Designing an antibody Fv against an ArsR family transcriptional regulator

The chemical problem at this site is one of mixed character. The target, an ArsR family transcriptional regulator from Lactobacillaceae, displays basic side chains, acidic side chains and nonpolar helix surface close together. A binder has to cover the nonpolar parts without stranding a charge away from both water and a partner.

Target sequence: MEKERTLAAFAAVMPAFAIFQDARRQQLMTELCCKEELTVNELTATTSLSRPAVSHHLKLMLDAGVIKVRQVGVERRYSPNLAPVIAQLKELTTALES

Starting Fv: VH: QVQLKQSDAELVKPGASVKISCKASGYTSSDATDHWVKQKPEQGLDWIGYIIPLIDSTKYNEKFKDKVTLTADKSSSTASMHLNSLTSEDSAVYFCKREYEEFTYWGQGTTLTVSS VL: DILMTQSHKFMSTSVGDRVSITCKASQDIDIDLAWYQQKPGRSPKVLIYSASSRYTGVPDRFTGSGSGTDFTLTISNVQSEDLTDYFCQQDLEPPLTFGVGTKLELK

Co-folded model of the target and the binder:
Amino acid sequence: MEKERTLAAFAAVMPAFAIFQDARRQQLMTELCCKEELTVNELTATTSLSRPAVSHHLKLMLDAGVIKVRQVGVERRYSPNLAPVIAQLKELTTALES
Amino acid sequence: QVQLKQSDAELVKPGASVKISCKASGYTSSDATDHWVKQKPEQGLDWIGYIIPLIDSTKYNEKFKDKVTLTADKSSSTASMHLNSLTSEDSAVYFCKREYEEFTYWGQGTTLTVSS
Amino acid sequence: DILMTQSHKFMSTSVGDRVSITCKASQDIDIDLAWYQQKPGRSPKVLIYSASSRYTGVPDRFTGSGSGTDFTLTISNVQSEDLTDYFCQQDLEPPLTFGVGTKLELK
Repeated sequence: MEKERTLAAFAAVMPAFAIFQDARRQQLMTELCCKEELTVNELTATTSLSRPAVSHHLKLMLDAGVIKVRQVGVERRYSPNLAPVIAQLKELTTALES
Repeated sequence: QVQLKQSDAELVKPGASVKISCKASGYTSSDATDHWVKQKPEQGLDWIGYIIPLIDSTKYNEKFKDKVTLTADKSSSTASMHLNSLTSEDSAVYFCKREYEEFTYWGQGTTLTVSS
Repeated sequence: DILMTQSHKFMSTSVGDRVSITCKASQDIDIDLAWYQQKPGRSPKVLIYSASSRYTGVPDRFTGSGSGTDFTLTISNVQSEDLTDYFCQQDLEPPLTFGVGTKLELK
């Protein structure tokens, strides 16, 4: 029982760890946390990456569920989706401390 | 230099299942996206779906969701597409395509023929 | 699903000419549009990504333009090897649909 809970907690948070191993994705997330909501072009302006490279990283982050997207007319606006990740990290901490 | 090598052509009977593989050489990163595309003779291209091995995420074209299962093995840099319950409508050339940032690589295609 | 329409299935041209192939999306896709070339019996080859960015190694005679719903691939100074099939594909959201293609033929 205890082992199964801990393994499930690791599995739940593992996509977020995989995403944030990359410093460029850490930087993109930091910008989103500071500014609340940004477009691909606005994020690209904060990095040395090309727009397609930023879009690639945002796609990975979106599919992993660590960001969310809102369509506003012709624009896609990205924002953090960290509440689930924080909950998963708390569960993992609880499981490990037991 | 990244190269994608797809498995050999297959001739199979209706009702069978088949696995088509796509192996990347020279690749060391798992955060690429591996797409699959179907092309029937003298027809356009149909996007089947993709898999992102880094996070084990898949997306399927609804048209193919009951026909196709996509998997990936990060340790061997191999993506695979499983087709079930084959019919003559599944006879086509199947391509894998790997995308990483602005880079795009295509496999050579795998011809699947479903014939009695 | 986002429908990608290439209004001309066939286009006739001559070596040395300028030709423009069009692609229209059924909804706004910003610049999330790629152009591919496919020769008979071969896999597709990317020419243009992000509507106007030329892929590495693609000759300067290939130019992509447009945003939103209307996109154009222009081939200046057509070469004999350019007389083949061209497809557009939207890359905004799944399913990542293709146009039916345009075949360039010798006039």

All structures and outcomes here are computed, by comparing predicted interfaces, and none is measured. Binder residues are marked HC (heavy chain) or LC (light chain), and unmarked residues belong to the target. Numbering is sequential along each chain.

In the starting model, acidic residues from CDR-H1, CDR-H3 and CDR-L1 pair with the target's R25, R24 and R51, respectively. CDR-H2 lies across the helical surface around I19, L60 and D63. Each mutant is made from, and compared with, the working design, meaning the best one so far.

Mutant 1. Here is the call for HC D31Q, L54Y, E99H and E101F together: predicted binding is far down. Beforehand, HC D31 in CDR-H1 forms a salt bridge with R25, and HC E101 in CDR-H3 forms one with R24 while hydrogen bonding to H57. HC L54 rests on A18, and HC E99 only grazes H56. The mutant cannot be placed reliably on the target. Removing the arginines' partners is a plausible cause, but no single change can be blamed.

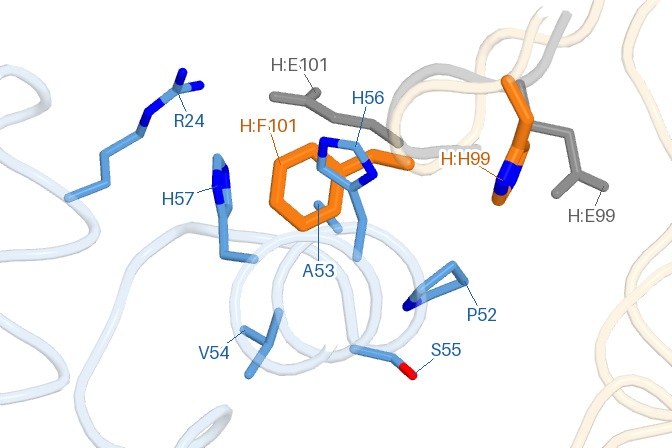
HC E101F and E99H overlaid on the earlier pose near target R24, H56 and H57, with old side chains gray, new ones orange and target residues blue. These views use one predicted model apiece and draw its polar contacts as dashes; the text goes by what most predictions agree on, which may be fewer bonds.

Mutant 2. Next is the entry for HC Y50E. Verdict: a greatly impaired binder, by prediction. This CDR-H2 tyrosine hydrogen bonds to D63. The glutamate keeps no consistent contact, and the Fv adopts another pose. Exchanging a hydrogen bond donor for a carboxylate beside an aspartate probably turns attraction into repulsion.

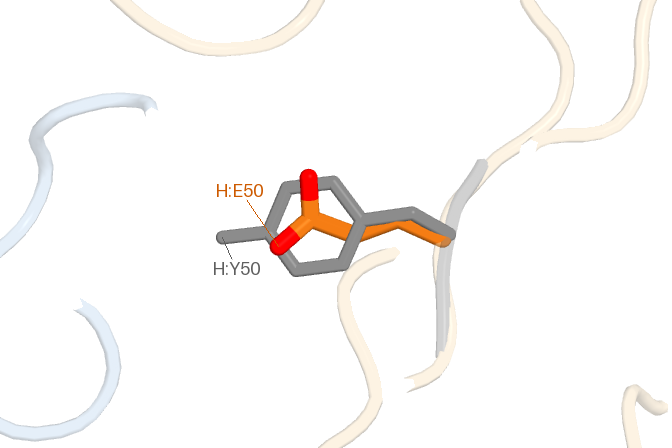
HC Y50E, with the old binder laid onto the new pose and no target residue near enough to draw.

Mutant 3. It seems that HC I55V, placed in the working design, is highly unfavorable to predicted binding. This CDR-H2 isoleucine nestles among P15, I19, D63 and A64, where two stretches of helix meet. Valine is just one carbon smaller, yet no dependable pose emerges. The fit may require the full reach of isoleucine.

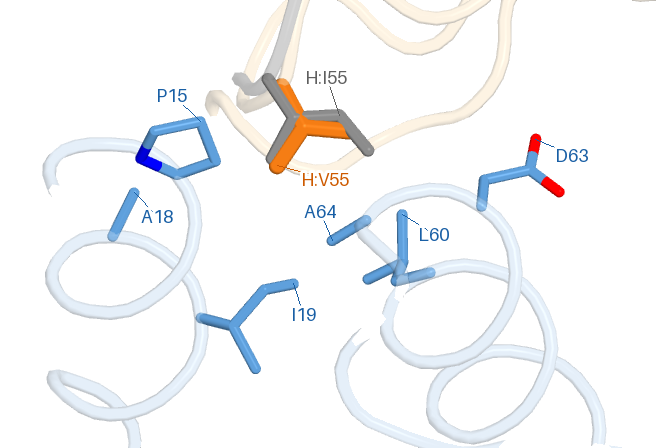
HC I55V with target P15, A18, I19, L60, D63 and A64.

Mutant 4. The short version for HC Y50W: likely much worse binding in the model. The tyrosine's hydrogen bond to D63 gives way to an unresolved binding arrangement. Tryptophan is also aromatic and can also donate a hydrogen bond, but it is wider and its donor sits elsewhere. Geometry appears to matter as well as chemical class.

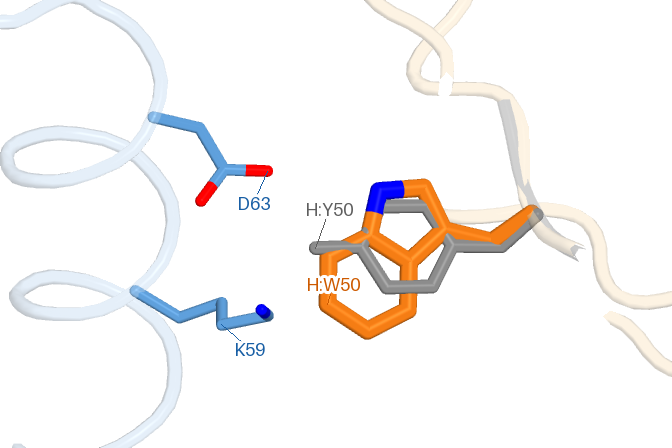
HC Y50W overlaid on the earlier pose, with target K59 and D63.

Mutant 5. For HC I55S, the call is that predicted binding is sharply down. The position of the Fv again becomes uncertain. A small, polar serine presumably leaves bare the nonpolar surface of P15, I19 and A64 that isoleucine covers, which agrees with the valine result.

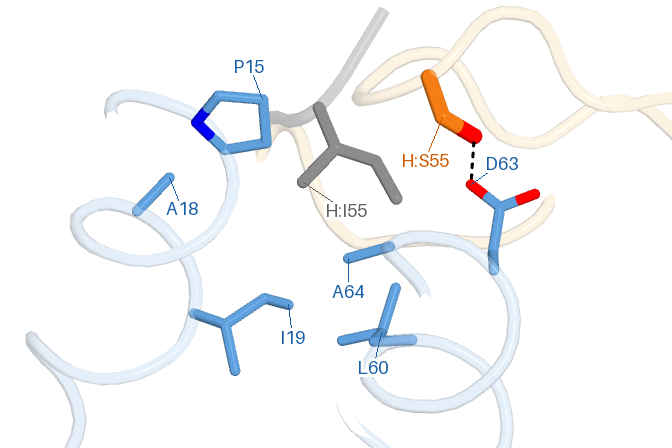
HC I55S with target P15, A18, I19, L60, D63 and A64.

Mutant 6. The verdict on HC S57D is a binder predicted to be impaired. The CDR-H2 serine lies at the fringe of D63. With aspartate the pose changes, and the new side chain merely brushes A45. Like charges may be pushing apart, so even a marginal contact can restrict what a position accepts.

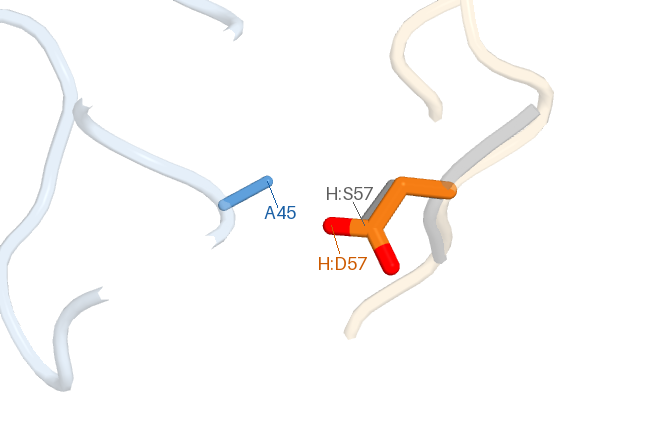
HC S57D near target A45, with the old binder laid onto the new pose.

Mutant 7. LC S50H appears unfavorable to predicted binding. The serine, in CDR-L2, hardly reaches P52. Histidine hydrogen bonds to the P52 backbone and leans on H56, but it does so in a different pose. New contacts at one residue need not improve the interface as a whole.

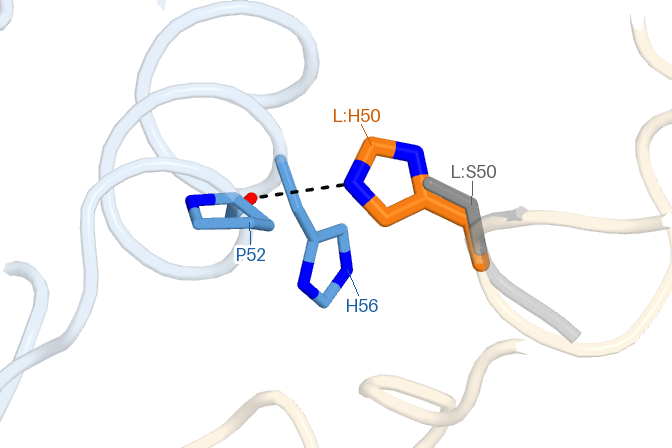
LC S50H with target P52 and H56, the old binder laid onto the new pose.

Mutant 8. In short, LC D28S gives likely better binding in the model. The CDR-L1 aspartate sits against V74, in a target loop, whereas serine makes only glancing contact. Taking a charge away from a nonpolar neighbor could help, although the contacts offer no clear explanation. LC D28S enters the working design.

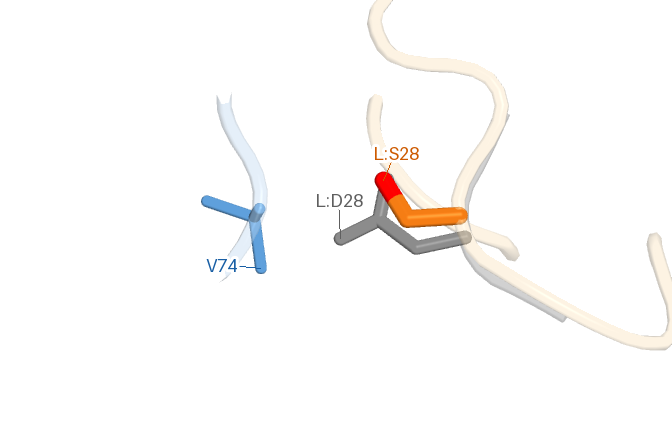
LC D28S beside target V74.

Mutant 9. Here is the call for HC I55F: predicted binding is far down. Phenylalanine keeps isoleucine's contacts with I19 and A64 but loses those with P15 and D63, and HC Y50 no longer presses against D63. Smaller, more polar and larger replacements have all fared poorly, suggesting that this spot selects for shape as well as hydrophobicity.

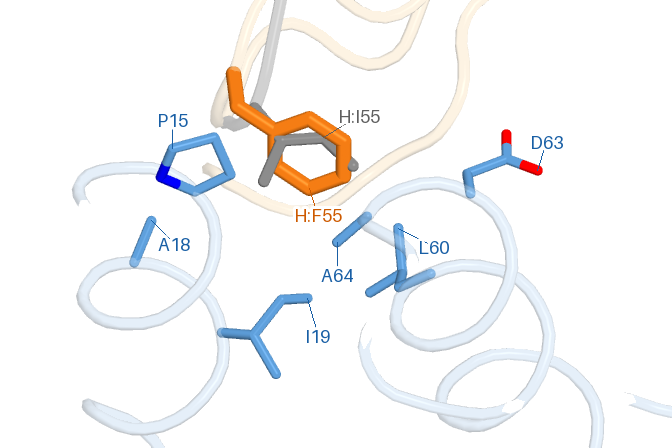
HC I55F with target P15, A18, I19, L60, D63 and A64.

Mutant 10. The entry for LC L92M reads: impaired binder, as modelled. In CDR-L3, leucine and methionine both lie against R76, on a target strand, so the contacts do not explain the difference. One possibility is that the more flexible methionine costs more to hold in place.

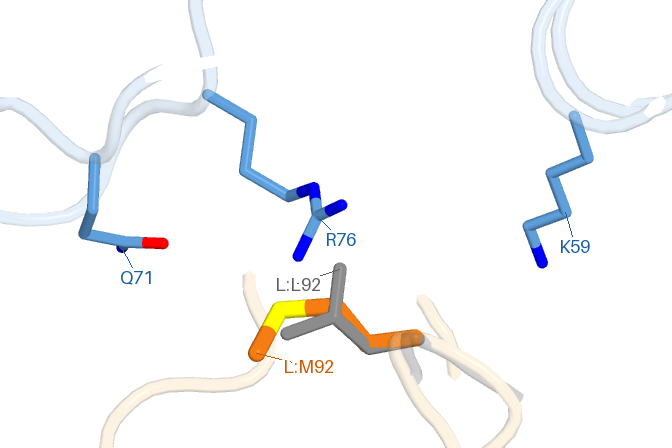
LC L92M with target K59, Q71 and R76.

Mutant 11. It seems that HC I52D is strongly unfavorable to predicted binding. This CDR-H2 isoleucine covers L60 and D63, and without it the prediction settles on no trustworthy pose. Aspartate would suit neither neighbor, offering little nonpolar surface to the leucine and a like charge to D63.

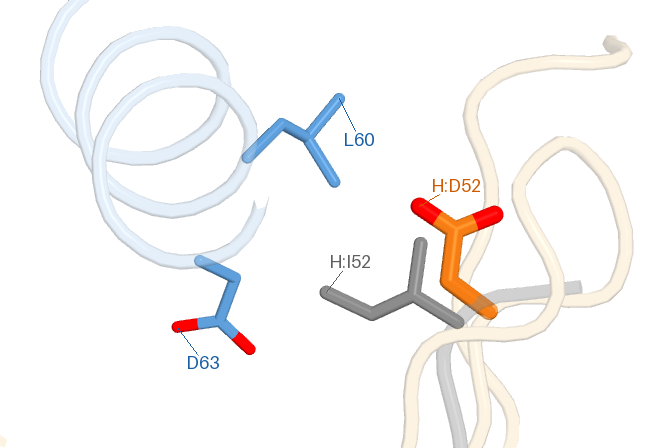
HC I52D overlaid on the earlier pose, with target L60 and D63.

Mutant 12. The short version for HC T33Y: better binding is expected. The CDR-H1 threonine only skims H56 and L60. Tyrosine lies along H56, K59 and L60, and hydrogen bonds to D63 and to the backbone of K59 and L60. Elsewhere, HC E101 gains a backbone hydrogen bond with H56, while HC S57 loses a hydrogen bond to D63. The ring probably fills underused space against the helix while bringing its hydroxyl to polar partners. HC T33Y is carried forward.

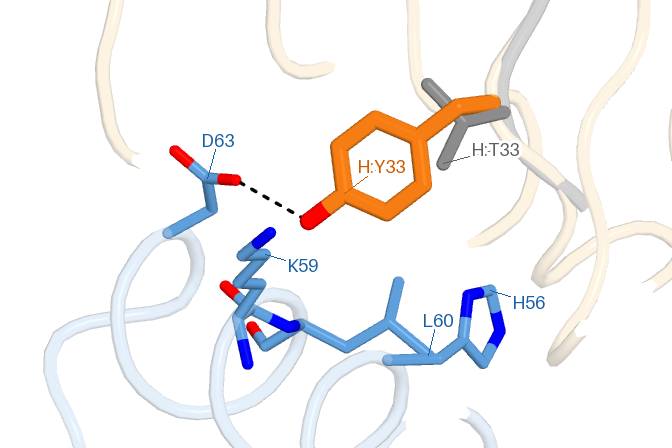
HC T33Y with target H56, K59, L60 and D63.

Mutant 13. For HC S30N, the call is that predicted binding is flat. Neither serine nor asparagine at this CDR-H1 position stays in contact with the target, so swapping one small polar group for another plausibly matters little. The working design keeps serine.

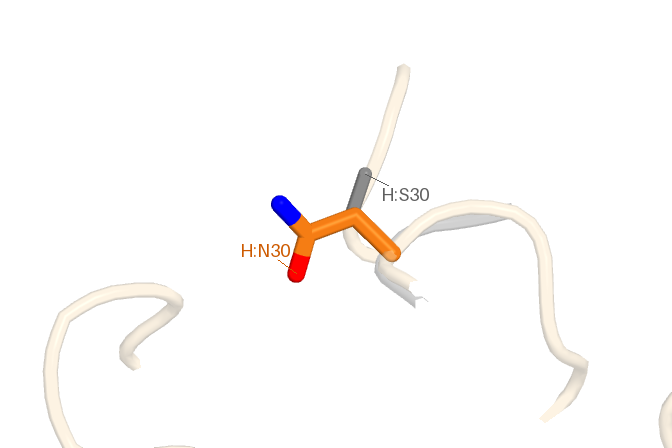
HC S30N, with no target residue near enough to draw.

Mutant 14. The next entry combines HC S29F and S57T with LC S53N and P95R. Verdict: an improved binder, by prediction. HC T57 grazes D63 much as serine does. The other positions, in CDR-H1, CDR-L2 and CDR-L3, have no lasting target contact before or after. LC P94, next to the new arginine, now meets the target's K59. An indirect effect on loop shape is possible, but no one change can take the credit. All four join the working design.

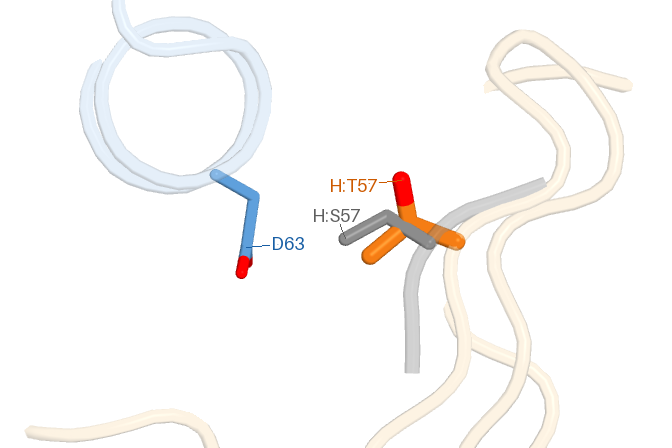
HC S57T beside target D63.

Mutant 15. HC Y50L, placed in the working design, looks unfavorable to predicted binding. Tyrosine both hydrogen bonds to D63 and rests against it. Leucine does neither, and HC I52 also loses its hold on L60. Together with the glutamate and tryptophan results, this suggests that the position needs a well-placed hydroxyl on a ring of the right size.

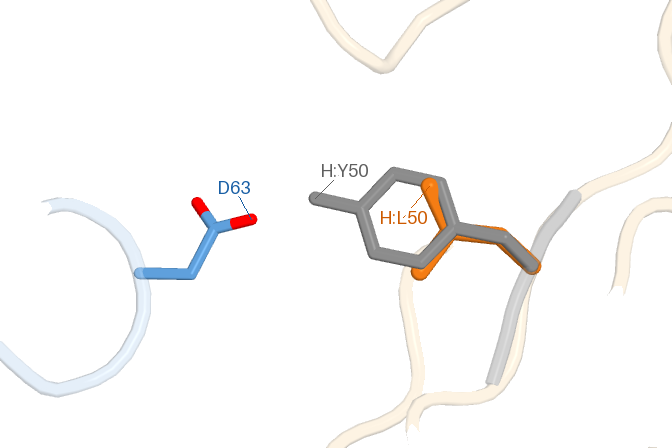
HC Y50L beside target D63.

Mutant 16. In brief, HC I52Y and Y100D with LC S28D and L92V give likely far worse binding in the model. Beforehand, HC I52 covers L60 and D63, while HC Y100 in CDR-H3 hydrogen bonds to R24 and lies against H56. LC S28 touches V74, and LC L92 touches R76. The mutant finds no convincing pose. Crowding in CDR-H2 or loss of the CDR-H3 ring could contribute, but this mutant cannot separate the causes.

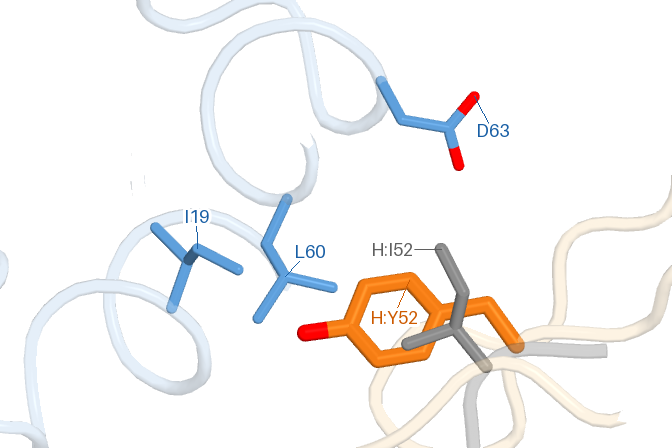
HC I52Y with target I19, L60 and D63.

Mutant 17. Here is the call for LC S28D alone: predicted binding is essentially flat. Both serine and aspartate sit against V74 in this background. The advantage of serine in mutant 8 therefore seems to depend on context, and this reversal is unlikely to explain mutant 16 by itself. Serine stays.

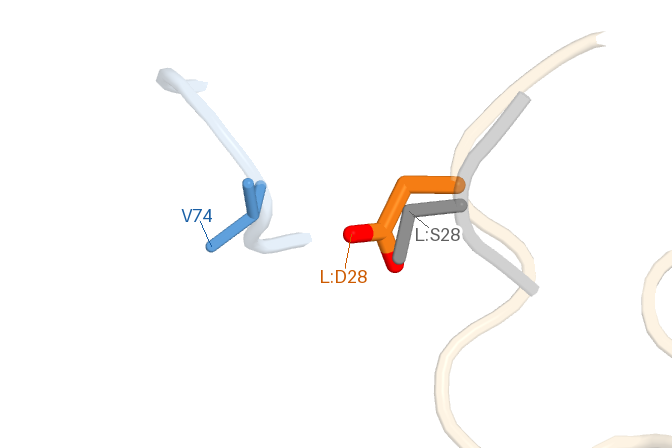
LC S28D beside target V74.

The best design overall is mutant 14, which carries HC S29F, T33Y and S57T with LC D28S, S53N and P95R. Its interface is modelled with confidence, and its predicted binding is far better than that of the starting Fv.

Final Fv: VH: QVQLKQSDAELVKPGASVKISCKASGYTFSDAYDHWVKQKPEQGLDWIGYIIPLIDTTKYNEKFKDKVTLTADKSSSTASMHLNSLTSEDSAVYFCKREYEEFTYWGQGTTLTVSS VL: DILMTQSHKFMSTSVGDRVSITCKASQSIDIDLAWYQQKPGRSPKVLIYSASNRYTGVPDRFTGSGSGTDFTLTISNVQSEDLTDYFCQQDLEPRLTFGVGTKLELK

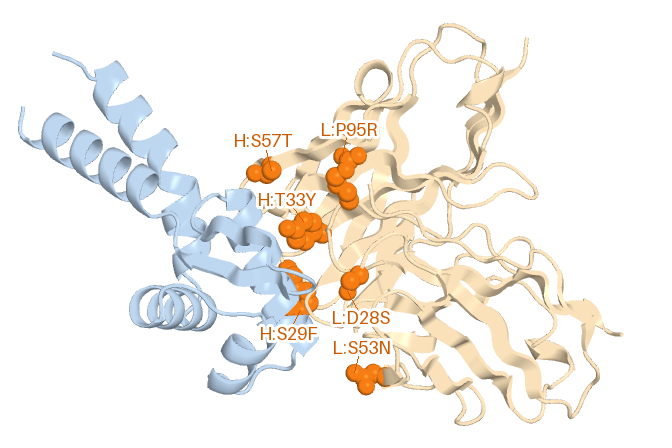
The whole final complex, with the target pale blue, the binder pale orange and side chains that differ from the start as orange spheres.

What does this target want? The predictions favor a close fit along the helix bearing H56, K59, L60 and D63. Tyrosines at HC 33 and HC 50 supply rings for packing and hydroxyls for D63, which also forms a salt bridge with HC K59. Isoleucine is favored at HC 52, over L60, and especially at HC 55, among P15, I19 and A64. Leucine is preferred to methionine at LC 92, against R76.

Around this core, the final model pairs the target's basic residues with carboxylates: R25 with HC D31, R24 with HC E101, R51 with LC D30 and D32, K59 with LC D91, and R76 with LC E93. These pairs seem worth keeping, although none is tested alone. HC 30 and LC 28 tolerate the alternatives tried. The predictions argue against adding negative charge near D63, changing the size or shape of the side chains at HC 50 and HC 55, or accepting a new local contact that displaces the whole Fv.